# Replacing side chains on a nanobody against phenylacetic acid degradation b

The target, the bacterial protein phenylacetic acid degradation b: MNKPNDTKIYEVFARFKYDEPLHHVGTVTAPDDELAKVYAFNTYNEWQWIEMIAVPRAAVVRVIDPA

The starting binder, a 119-residue nanobody: QVQLVESGGGLVQAGGTLKLSCAASGSISRIQIAAWYRQAPGKQRELVASIFSSGFIYYADSVKGRFTISKDNAENTLYLRMNSLKPEDTAVYYCKAKAVRDDYGYNYWGQGTQVTVSS

Predicted structure:
Amino acid sequence: MNKPNDTKIYEVFARFKYDEPLHHVGTVTAPDDELAKVYAFNTYNEWQWIEMIAVPRAAVVRVIDPA
Amino acid sequence: QVQLVESGGGLVQAGGTLKLSCAASGSISRIQIAAWYRQAPGKQRELVASIFSSGFIYYADSVKGRFTISKDNAENTLYLRMNSLKPEDTAVYYCKAKAVRDDYGYNYWGQGTQVTVSS
Repeated sequence: MNKPNDTKIYEVFARFKYDEPLHHVGTVTAPDDELAKVYAFNTYNEWQWIEMIAVPRAAVVRVIDPA
Repeated sequence: QVQLVESGGGLVQAGGTLKLSCAASGSISRIQIAAWYRQAPGKQRELVASIFSSGFIYYADSVKGRFTISKDNAENTLYLRMNSLKPEDTAVYYCKAKAVRDDYGYNYWGQGTQVTVSS
């Protein structure tokens, strides 16, 4: 069972063209991956995106921390 | 309810410069995408430039290097500085904001401002 207010931050990346990298466009907050997909699409869908992904922030490994 | 009001359009000679402004009024909890679109006579509306909450900025190929999008968060205002204007830049320019309210993204559009570039 999910706890109340058990939401996660997702980093959203997207691109317009096949020959460019994904760009970080922003974040969404959602309780699970399925809602994160819906929120990311509703929030960041823009003219002619060809790919959009949402990455849980908790899964991010920081290699070099800023000063 | 959010309203967007564009200003700064007008008639300019080719090679000239214009700066468009888009002031937001009403309540906005958070803006995720701010953008400029344009629509020339007989054509579909097209994206000109976007600025995202992450700070990522996109420009259409046709304006890259000539136009600069920016925002002033304190004044809740979006700008488009258009340099080296060409007759093909003639269009009605629209401001767009996408803001999250109650976990939903809502699109808000301005009324448009006419830009006419004479040869």

The target site spans a strand from His23 to Thr27, a helical face bearing Tyr39, Asn42, Thr43 and Tyr44, and loops carrying Phe16, Lys17, Asn45, Glu46, Trp47 and Trp49. Numbering is sequential along each chain and follows no antibody scheme. All structures and outcomes here are computed predictions rather than measurements.

1. With phenylalanine in place of Tyr58 and arginine in place of Lys98, the binder is predicted to bind worse than the start, which remains the running best. Tyr58 rests on target Phe16, while Lys98 lies against target Thr43 and hydrogen-bonds to the Asn42 backbone. The variant has no reliable pose, so the cause is unresolved.

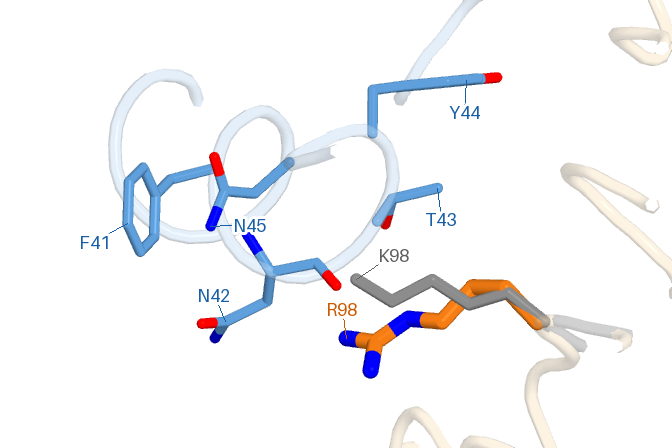
Arginine in place of Lys98, overlaid on the earlier pose near target Asn42 and Thr43, with the old side chain gray, the new orange and the target blue. These views use one predicted model apiece and draw its polar contacts as dashes; the description keeps to bonds found in a majority of the models.

2. Leucine in place of Gln32 and glutamine in place of Tyr58: predicted binding improves, and both are kept. Leu32 only grazes target Thr43 and Tyr44, where Gln32 packed, but Gln58 reaches target Trp47 as well as Phe16. The binder shifts, bringing its Phe56 against target Val25 and Trp49. This broader nonpolar contact may explain the gain, though neither replacement is isolated.

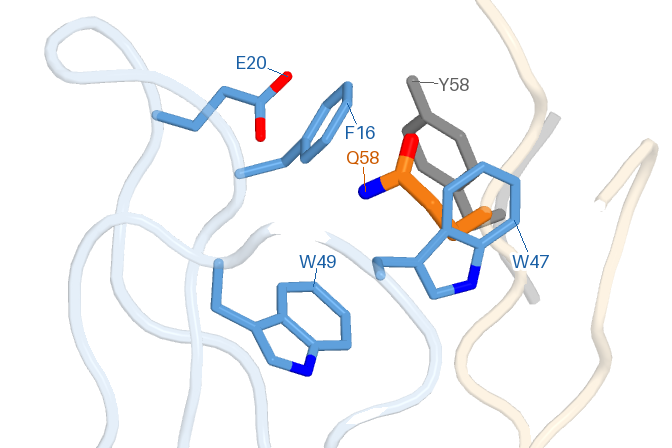
Glutamine in place of Tyr58, near target Phe16, Trp47 and Trp49.

3. Putting glutamine in place of Ser54 and leucine in place of Phe56 weakens predicted binding. Gln54 lacks serine's hydrogen bond to the target His24 backbone, and Leu56 keeps target His23 but loses Val25 and Trp49. Either loss could matter, and the pair is dropped.

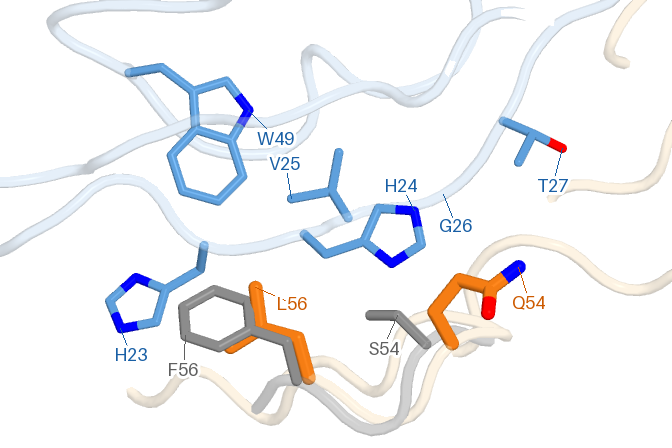
Glutamine in place of Ser54 and leucine in place of Phe56, along target His23 to Thr27.

4. Here asparagine in place of Leu32 is examined. Modelled binding is enhanced, making this the running best. Asn32 settles against target Thr43 and hydrogen-bonds to Tyr44, both of which leucine only skimmed. A short amide apparently suits these hydroxyl-bearing residues.

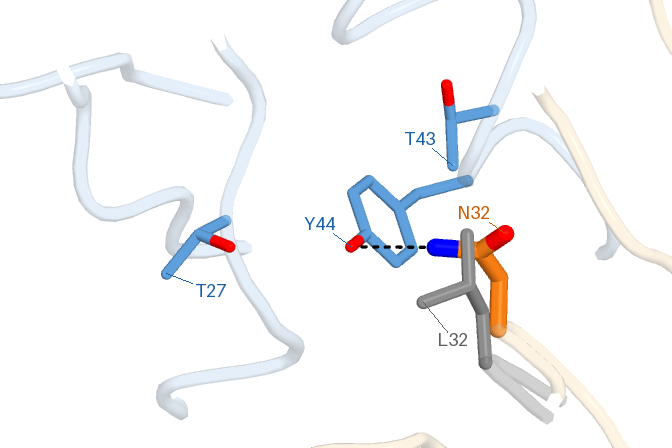
Asparagine in place of Leu32, near target Thr43 and Tyr44.

5. Predicted binding with leucine in place of Tyr59 is about the same. Both side chains merely brush target Trp47, so there is probably little to gain or lose. Tyr59 stays.

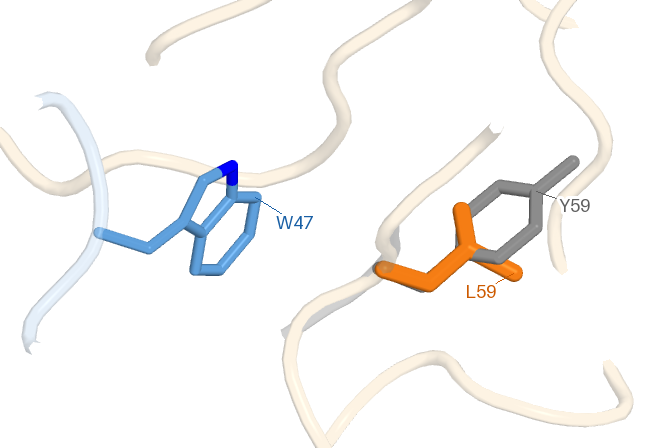
Leucine in place of Tyr59, near target Trp47.

6. With aspartate in place of Phe52 and glutamate in place of Ser54, the binder is predicted to fall far below the running best. Phe52 sits among target Val25, Tyr44, Trp47 and Trp49, and Ser54 hydrogen-bonds to the target strand's backbone. The rejected variant gives no dependable pose, but burying carboxylates in these surroundings is probably costly.

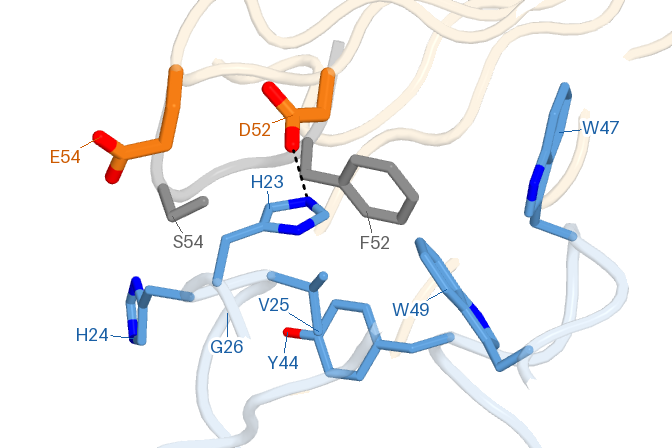
Aspartate in place of Phe52 and glutamate in place of Ser54, near target His24, Val25 and Trp49.

7. As for asparagine in place of Lys98, predicted binding ends up far worse, and lysine stays. In the running best, Lys98 forms a salt bridge with target Glu46 besides contacting Asn42 and Thr43. Asparagine plausibly lacks the reach and charge for this, although the variant's pose is uncertain. Charge alone may not suffice, since variant 1 also fares worse while carrying arginine here.

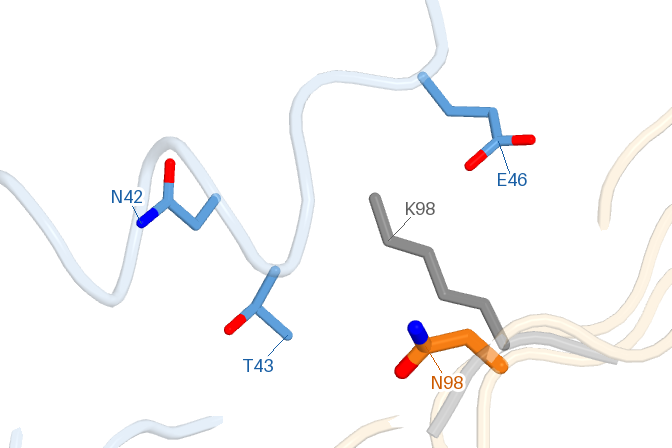
Asparagine in place of Lys98, overlaid on the earlier pose near target Asn42, Thr43 and Glu46.

8. Valine in place of both Ile33 and Gln58: predicted binding holds steady, and neither is kept. Val33 retains target Tyr44 but not Glu46, while Val58 still meets target Phe16 and Trp47. Binder Asp61 loses its salt bridge to target Lys17 with no evident net cost.

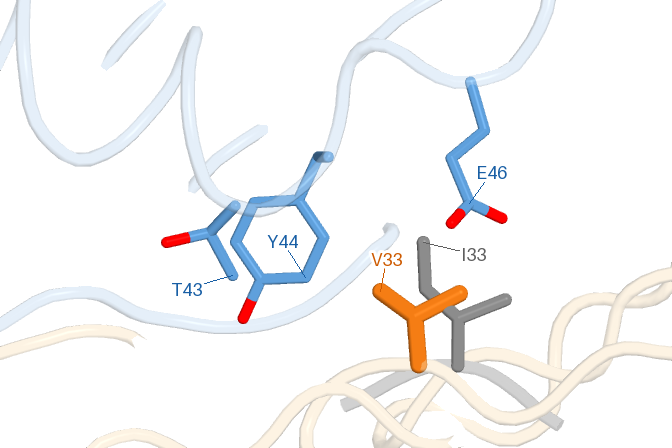
Valine in place of Ile33, near target Tyr44 and Glu46.

9. Putting leucine in place of Gln58 and asparagine in place of Lys98 weakens computed binding, so both are discarded. Leu58 preserves glutamine's contacts, but the pose moves and Asn98 meets target Val25 and Tyr44 instead of lysine's partners. Binder Asn32 also loses its hydrogen bond to target Tyr44. Given variant 7, position 98 is the likelier cause.

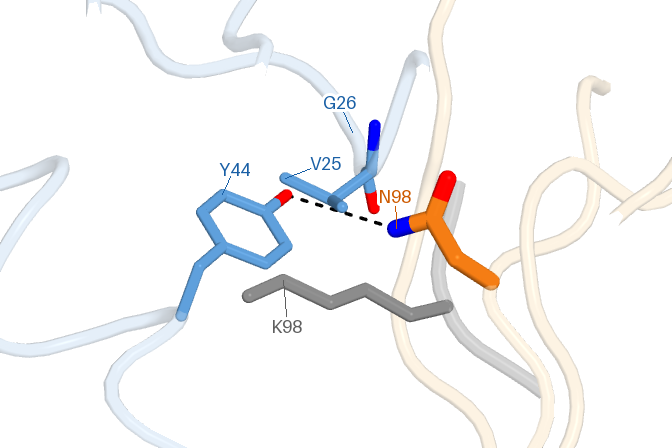
Asparagine in place of Lys98, near target Val25 and Tyr44, with the old binder overlaid on the new pose.

10. Here methionine in place of Phe52 and valine in place of Gln58 are examined. Predicted binding is greatly diminished, and the running best stands. Met52 holds target Val25 and Trp49 but gives up Tyr44 and Trp47. Because Val58 is tolerated in variant 8, suspicion falls on the missing ring, whose broad face spans this aromatic cluster.

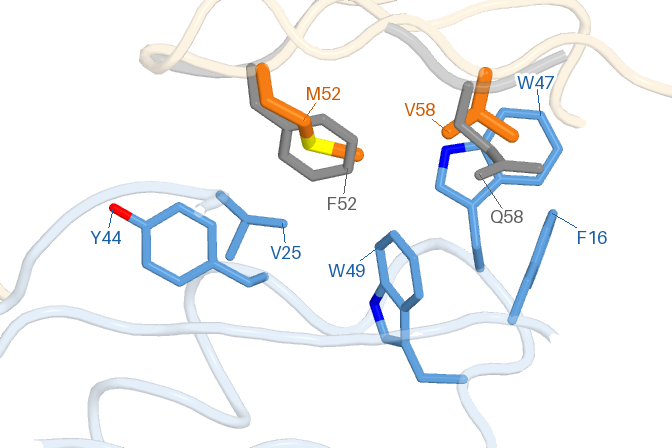
Methionine in place of Phe52 and valine in place of Gln58, near target Phe16, Val25, Tyr44, Trp47 and Trp49.

11. Predicted binding with aspartate in place of Asn32 and glycine in place of Ser54 is much weaker, and neither is kept. Asp32 touches target Tyr44 without the hydrogen bond, and Gly54 loses the bonds to the target's His24 and Val25 backbone. Polar anchors on both helix and strand disappear, so their shares cannot be separated.

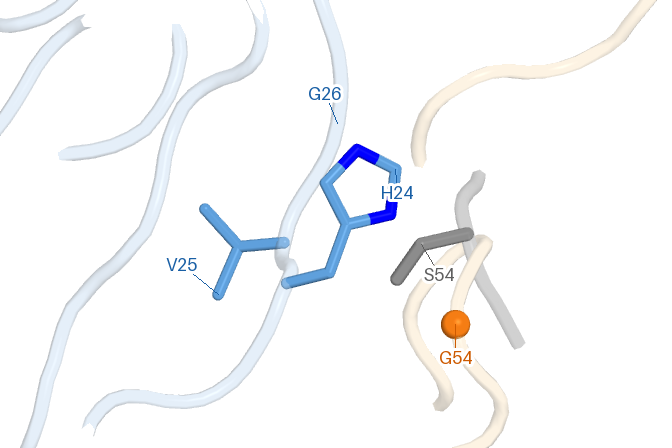
Glycine in place of Ser54, near target His24, Val25 and Gly26.

12. With threonine in place of Phe56 and aspartate in place of Tyr59, the binder is predicted to trail the running best badly and is set aside. No trustworthy pose emerges. Threonine is probably too small to cover target His23, Val25 and Trp49 as phenylalanine does, though the new charge at 59 may contribute.

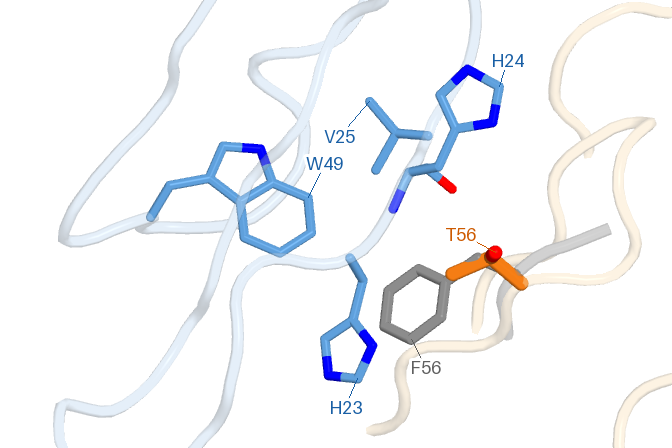
Threonine in place of Phe56, overlaid on the earlier pose near target His23, Val25 and Trp49.

13. As for serine in place of Val100 and phenylalanine in place of Gly105, predicted binding ends up better, and both carry forward. Ser100 gives up valine's contact with target Thr43, but Phe105 lies across target Tyr39, Asn42 and Thr43, where glycine made no lasting contact. Covering the helix with a ring is the likely benefit, although the replacements are not tested apart.

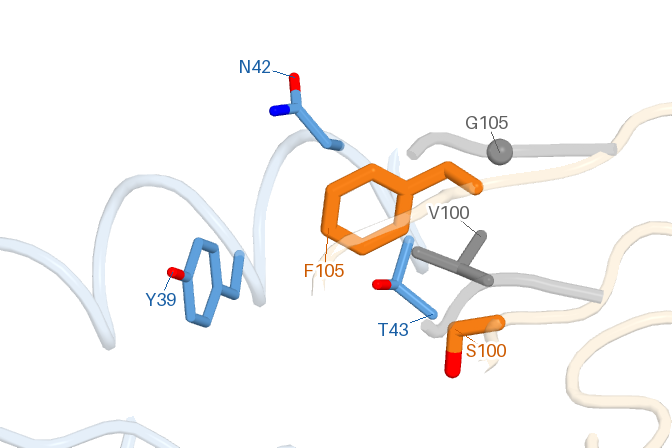
Serine in place of Val100 and phenylalanine in place of Gly105, near target Tyr39, Asn42 and Thr43.

14. Tyrosine in place of Gln58 and glycine in place of Phe105: modelled binding deteriorates, and both reversions are rejected. Tyr58 adds contact with target Phe16 and a hydrogen bond to Glu20, while Gly105 loses the ring's hold on the helix. The result fits a useful role for Phe105.

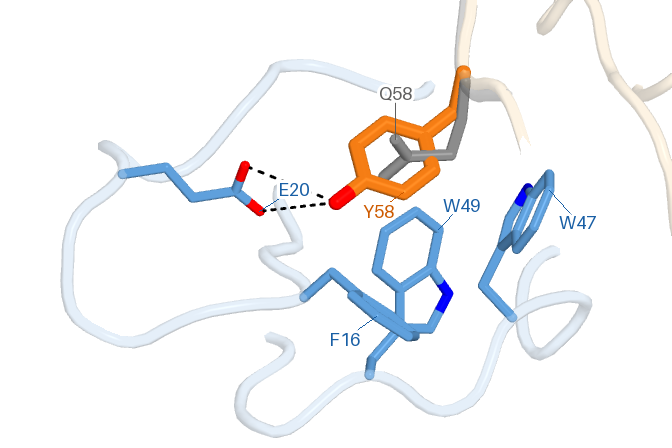
Tyrosine in place of Gln58, near target Phe16, Glu20 and Trp47.

15. Phenylalanine in place of Ile33 leaves predicted binding essentially unchanged, so isoleucine stays. The ring keeps target Glu46 and loses Tyr44, the reverse of valine in variant 8. This position seems to accept nonpolar side chains of several sizes.

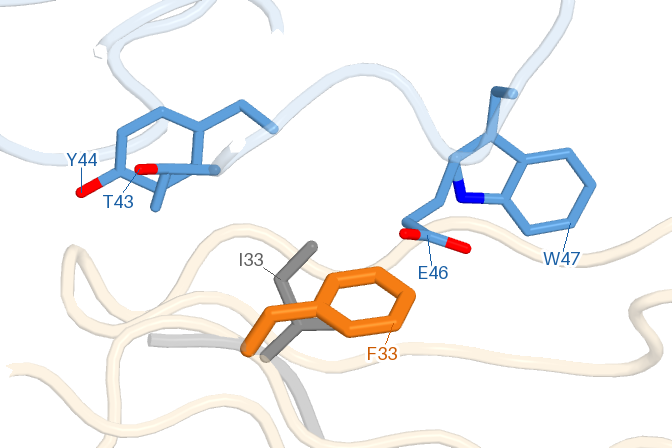
Phenylalanine in place of Ile33, near target Tyr44 and Glu46.

16. Here arginine in place of Ser53 and lysine in place of Tyr59 are examined. Predicted binding is diminished, and neither is kept. Ser53 skims target Val25, Gly26 and Tyr44, and Arg53 only Val25, while position 59 still brushes target Trp47. Such faint contacts do not explain the decline.

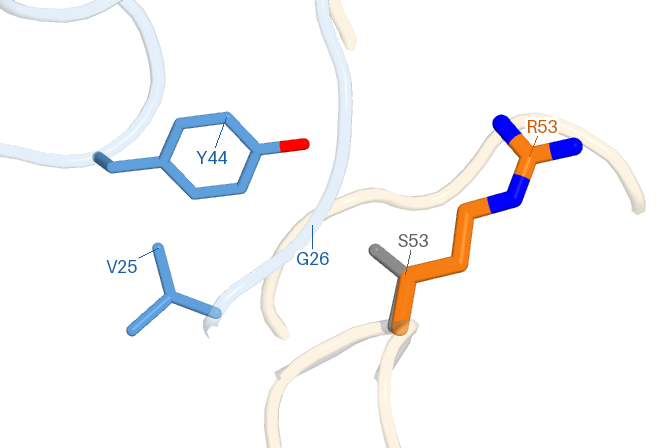
Arginine in place of Ser53, near target Val25, Gly26 and Tyr44.

The best design overall is variant 13, predicted to bind far better than the start, with moderate confidence in its modelled interface. It carries asparagine in place of Gln32, glutamine in place of Tyr58, serine in place of Val100 and phenylalanine in place of Gly105.

Its sequence: QVQLVESGGGLVQAGGTLKLSCAASGSISRINIAAWYRQAPGKQRELVASIFSSGFIQYADSVKGRFTISKDNAENTLYLRMNSLKPEDTAVYYCKAKASRDDYFYNYWGQGTQVTVSS

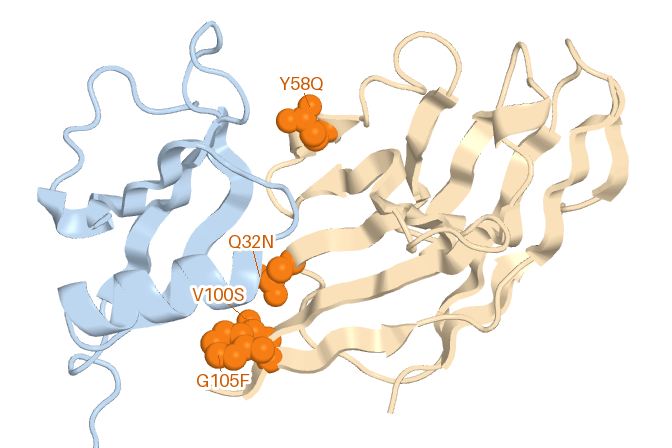
The final complex, with the target pale blue, the binder pale orange and side chains that differ from the start as orange spheres.

Against this target, the predictions favor aromatic coverage held by well-placed polar groups. In the binder's CDR2, they favor Phe52 against target Val25, Tyr44, Trp47 and Trp49, Phe56 beside it, and a small Ser54 bonded to the strand backbone. Along the target helix, they favor a short neutral amide at binder position 32, a long, positively charged lysine at 98 and probably a ring at 105. Binder Tyr37 and Lys96 join Lys98 around target Glu46, though neither is varied.

Binder positions 33, 58 and 59 appear to allow some variety. The predictions argue against shortening Lys98 and, on the less direct evidence of paired replacements, against removing the rings at 52, 56 or 105, replacing Ser54, or adding charges to CDR2.